User: The target is ribosome-recycling factor from Thermomicrobium roseum.

Target: MIDEILRDAEQRMKKSIELLRQELAGIRAGRAAPSLLEHLEVNYYGTPTPLNQLATISAPEARLLVVQVWDRNAVSAVEKAIRQSELGLNPSVDGQTLRIQLPPLTEERRRQLVKLVHEEVEETKVAIRNIRRDALADIKELLKNKEISEDDERRAEQRLQDLTNRYIAEADKLGKQKEHDILEI

Starting minibinder: MNRAELKKFRRKVIIAGSDGPVRGPEERQAFKEFLEKALESDISDELRELTEELVALLEELKSARGSAAGELIGEIQEKATAIVRQAEKDLAQ

All structures and binding effects here are predicted rather than measured.

How does the binder with S18W and R28L compare with its parent, the starting design?

Model: It is predicted to bind far more weakly, so the parent stays. Binder Ser18 only grazes the patch around target Ala29 and Leu113, while Trp18 presses against it and reaches target Ile185. Leu28 loses the binder's hydrogen bond to the target Glu86 backbone. Crowding or that lost bond could be responsible.

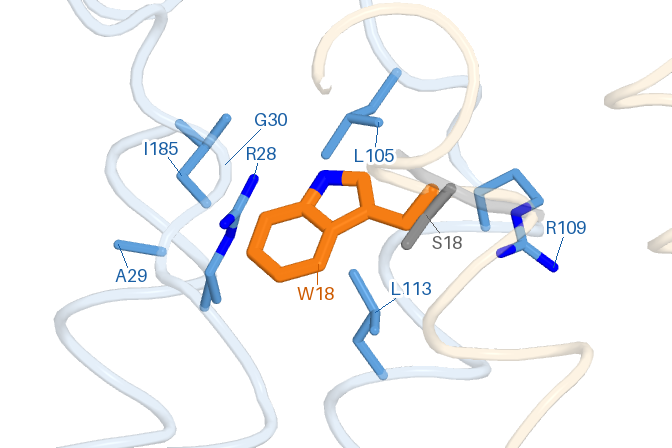
S18W, old side chain gray and new orange, with target residues including Ala29, Leu113 and Ile185 in blue. These views use one predicted model apiece and draw its polar contacts as dashes; the text follows the consensus of the predictions, so the two can differ.

User: Do R11K, S18A, D19N and T81E reduce affinity?

Model: No, predicted affinity is about level, and the parent stays. Binder Lys11 adds a salt bridge to target Glu23, Ala18 nestles against target Ala29 and Leu113, and Glu81 hydrogen-bonds to target Thr106. Asn19 gives up the salt bridge to target Arg28, perhaps offsetting those gains.

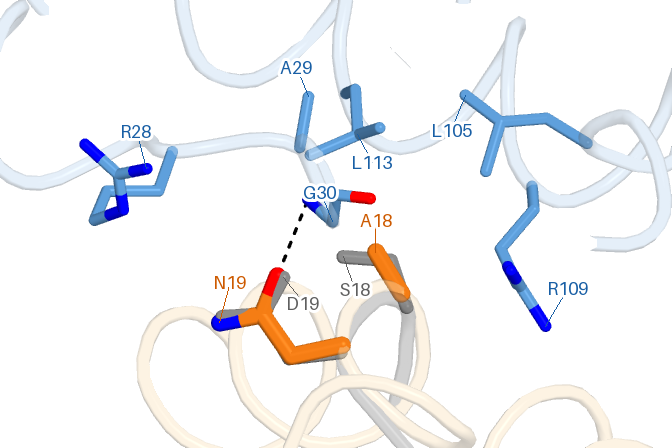
S18A and D19N near target Arg28, Ala29, Gly30 and Leu113.

User: Do R23I and T81S make a better or a worse binder?

Model: Neither; it is modelled as comparable and is not kept. Binder Ile23 removes a positive charge near target Arg28, but Ser81 loses threonine's contacts with target Glu108, Arg109 and Gln112. The effects may cancel.

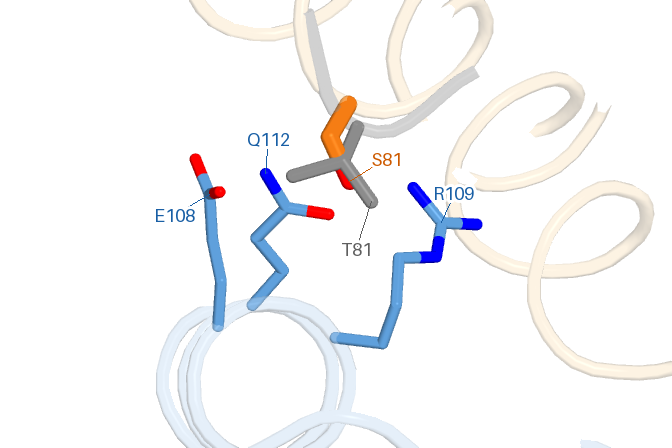
T81S beside target Glu108, Arg109 and Gln112.

User: Is the variant with R11K, S18A, L54A and T81E predicted to bind more strongly?

Model: Yes, slightly, and it becomes the parent. Binder Lys11 keeps the salt bridge to target Glu120, Ala18 rests on target Ala29, and Glu81 hydrogen-bonds to target Thr106 in place of Arg109. Binder position 54 makes no lasting contact before or after. No single edit can take the credit.

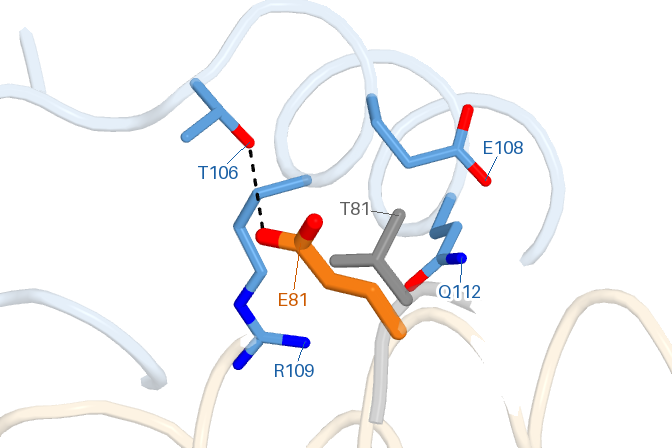
T81E with target Thr106, Glu108, Arg109 and Gln112.

User: What do R23M and E88N do to binding?

Model: Decline, predicted to be large, so the parent stays. In this parent, binder Arg23 lies against target Leu36, Leu89 and Leu102 and hydrogen-bonds to the target backbone at Leu87 and Gly88. Methionine's side chain cannot donate those bonds. Binder Asn88 also loses salt bridges to target Arg111 and Lys115.

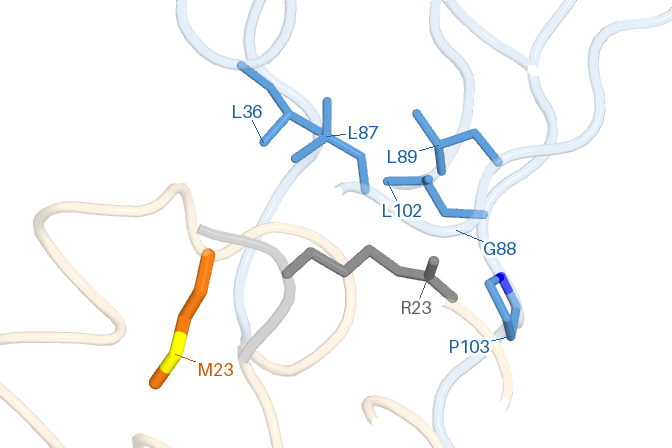
R23M near target Leu36, Leu87, Gly88 and Leu102.

User: How does the variant with R23M, E75Q and E88N compare with the parent?

Model: It is predicted to bind slightly more tightly and becomes the parent. Binder Met23 and Asn88 shed the same contacts as in the previous step. The only difference is E75Q, in binder helix 4, where neither residue steadily touches the target. The contacts do not explain this reversal.

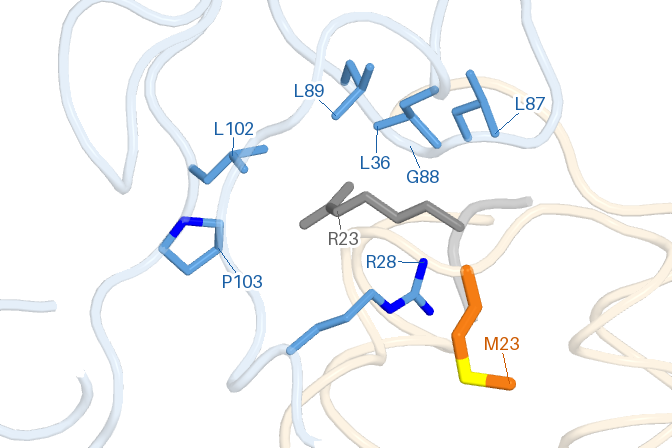
R23M with target Arg28, Leu36 and Leu87.

User: Do G20M and G24N reduce affinity?

Model: No, they raise predicted affinity, and both carry forward. Binder Met20, like the glycine, has no lasting target contact, and position 24 merely shifts from brushing target Leu87 to brushing Leu36. Replacing flexible glycines may steady helix 1 and the following loop. Elsewhere, binder Arg65 regains a salt bridge to target Glu86.

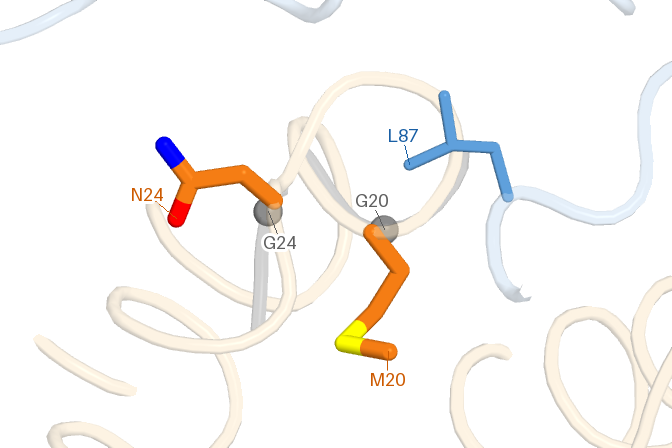
G24N and G20M, shown with target Leu87.

User: Do D19N, P21V, R28F and I83V make a better or a worse binder?

Model: A far worse one, by prediction, so none is kept. Binder Asn19 loses the salt bridge to target Arg28, and binder Phe28 loses the hydrogen bond to the target Glu86 backbone. These polar losses seem the likeliest causes, since binder Val21 still meets target Pro103 and binder position 83 stays off the interface.

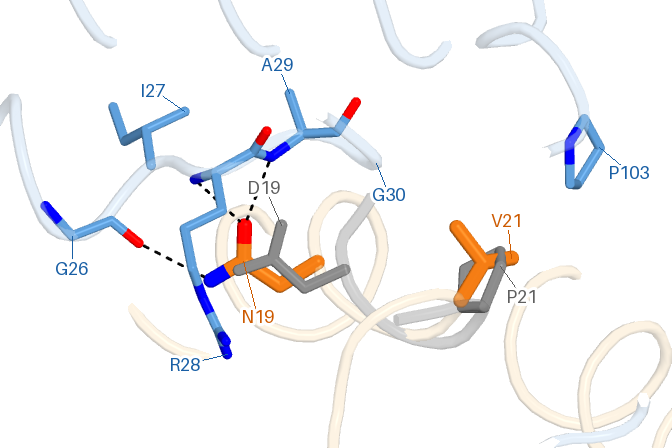
D19N and P21V near target Arg28, Ala29, Gly30 and Pro103.

User: Is the variant with A18L and Q77W predicted to bind more strongly?

Model: No, it is expected to bind far more weakly, and the parent stays. Binder Leu18 adds contacts with target Leu105 and Arg109, and Trp77 adds target Pro103, but binder Ile14 comes away from target Gln112 and Leu113. The extra bulk may prop the helices apart.

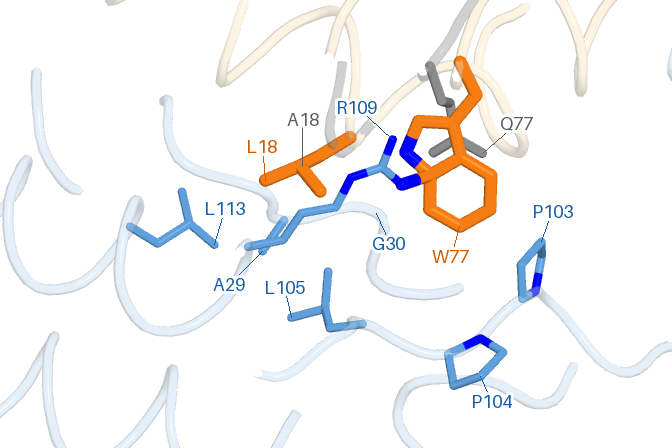
A18L and Q77W among target Ala29, Pro103, Arg109 and Leu113.

User: What effect do K11R, A18S, R65S and N88E have on binding?

Model: None, or nearly so, in the prediction; the parent stays. Binder Arg11 keeps the salt bridges to target Glu23 and Glu120, and Ser18 fits where alanine does. Binder Glu88 restores a bridge to target Lys115, possibly balancing Ser65's lost hold on target Gln84, Ser85 and Glu86.

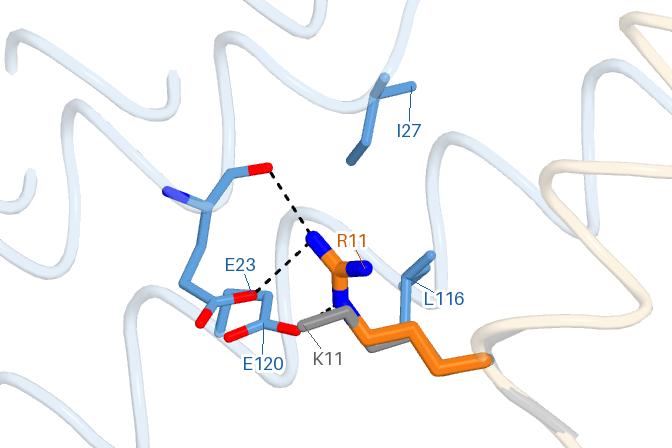
K11R with target Glu23, Ile27, Leu116 and Glu120.

User: How does the variant with D19N, K32M and N88D compare with the parent?

Model: It is predicted to bind more weakly and is dropped. Binder Asn19 keeps its hydrogen bonds to the backbone of target Ala29 and Gly30 but loses the charge pairing with target Arg28. That may outweigh binder Asp88's new bridge to target Lys115. Binder position 32 has no steady contact either way.

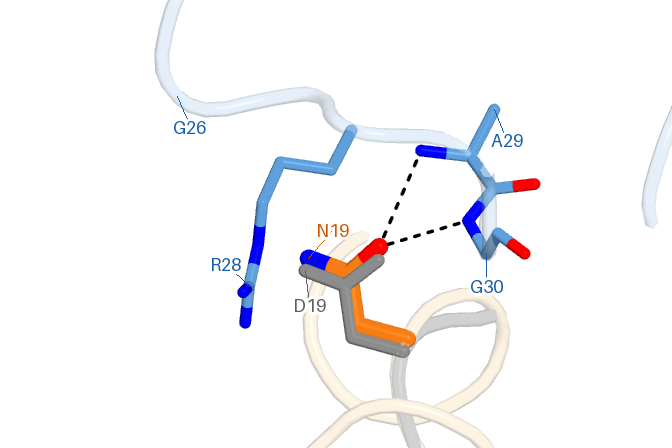
D19N beside target Gly26, Arg28, Ala29 and Gly30.

User: Do P25A and K79A reduce affinity?

Model: No, computed affinity is much the same, and the parent stays. Binder Ala25 only skims target Glu86, where proline sits closely, suggesting that this contact matters little. Neither residue at binder position 79 engages the target.

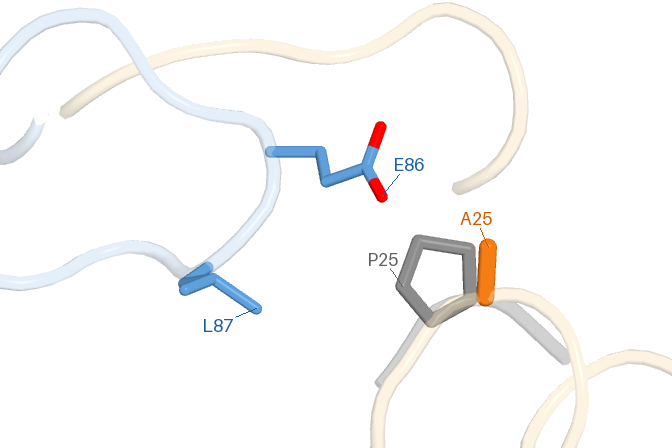
P25A near target Glu86 and Leu87.

User: Do D19N, G70A and A87L make a better or a worse binder?

Model: A worse one, as modelled, so they are not kept. Binder Ala70 gains packing against target Gly88, and binder position 87 stays out of contact. Binder Asn19 again loses the bridge to target Arg28, a plausible cause, though no step tests it alone.

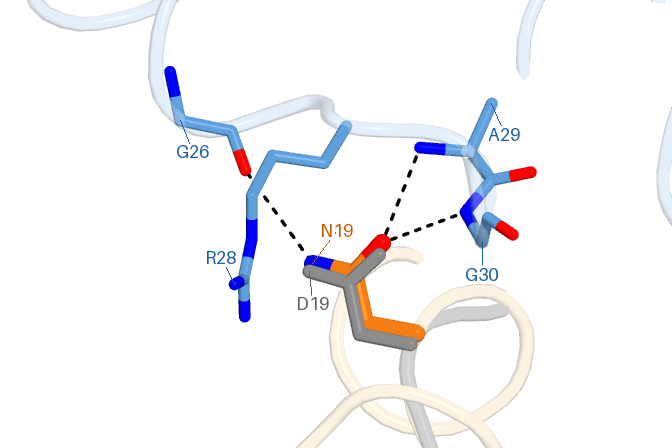
D19N with target Gly26, Arg28, Ala29 and Gly30.

User: Is the variant with I15Q and E81W predicted to bind more strongly?

Model: No, it appears comparable, and the parent stays. Binder Gln15 still touches target Ile27 but loses Leu116. Binder Trp81 trades polar bonds to target Thr106 and Arg109 for packing along Arg109 and Gln112. Removing a negative charge near target Glu108 may help compensate.

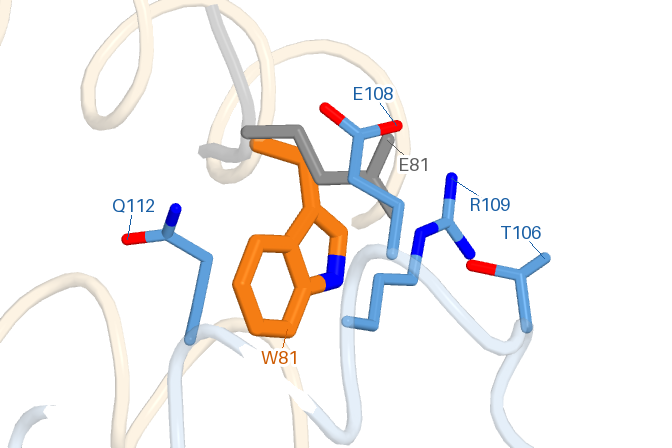
E81W beside target Thr106, Glu108, Arg109 and Gln112.

User: Which design is best overall, and what does this target want?

Model: The best comes from the step adding G20M and G24N, and also carries R11K, S18A, R23M, L54A, E75Q, T81E and E88N. It is predicted to bind far better than the start, with a confidently modelled interface.

Its sequence: MNRAELKKFRKKVIIAGADMPVMNPEERQAFKEFLEKALESDISDELRELTEEAVALLEELKSARGSAAGELIGQIQEKAEAIVRQANKDLAQ

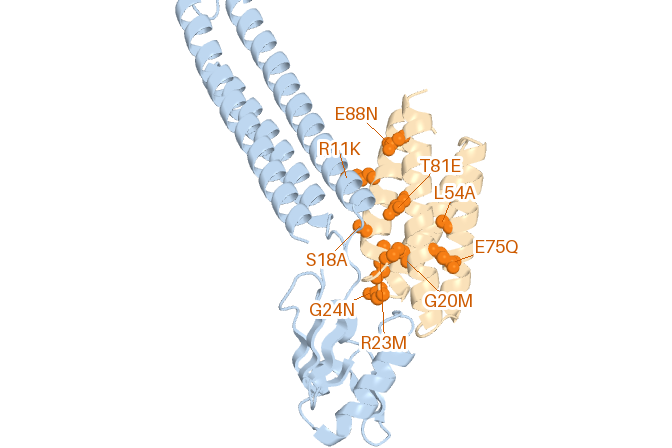
The final complex, target pale blue and binder pale orange, with side chains that differ from the start as orange spheres.

In binder helix 1, the predictions favor a positive residue at 11 facing target Glu23 and Glu120, and hydrophobic Ile14 against target Leu113 and Leu116. They also favor a small residue at binder 18 beside target Ala29, and aspartate at binder 19 pairing with target Arg28.

Binder Arg28 and Arg65 hold the target loop around Glu86. Binder Gln77, Glu81, Val84 and Arg85 cover target Glu108, Arg109 and Gln112, with position 81 accepting varied side chains. Replacing binder Gly20 and Gly24 together is favored despite little direct contact.

The predictions argue against bulk at binder 18, hydrophobic replacements for binder Arg28 and, less consistently, losing the charge at binder 19. Each of these cautions is inferred from variants carrying several edits.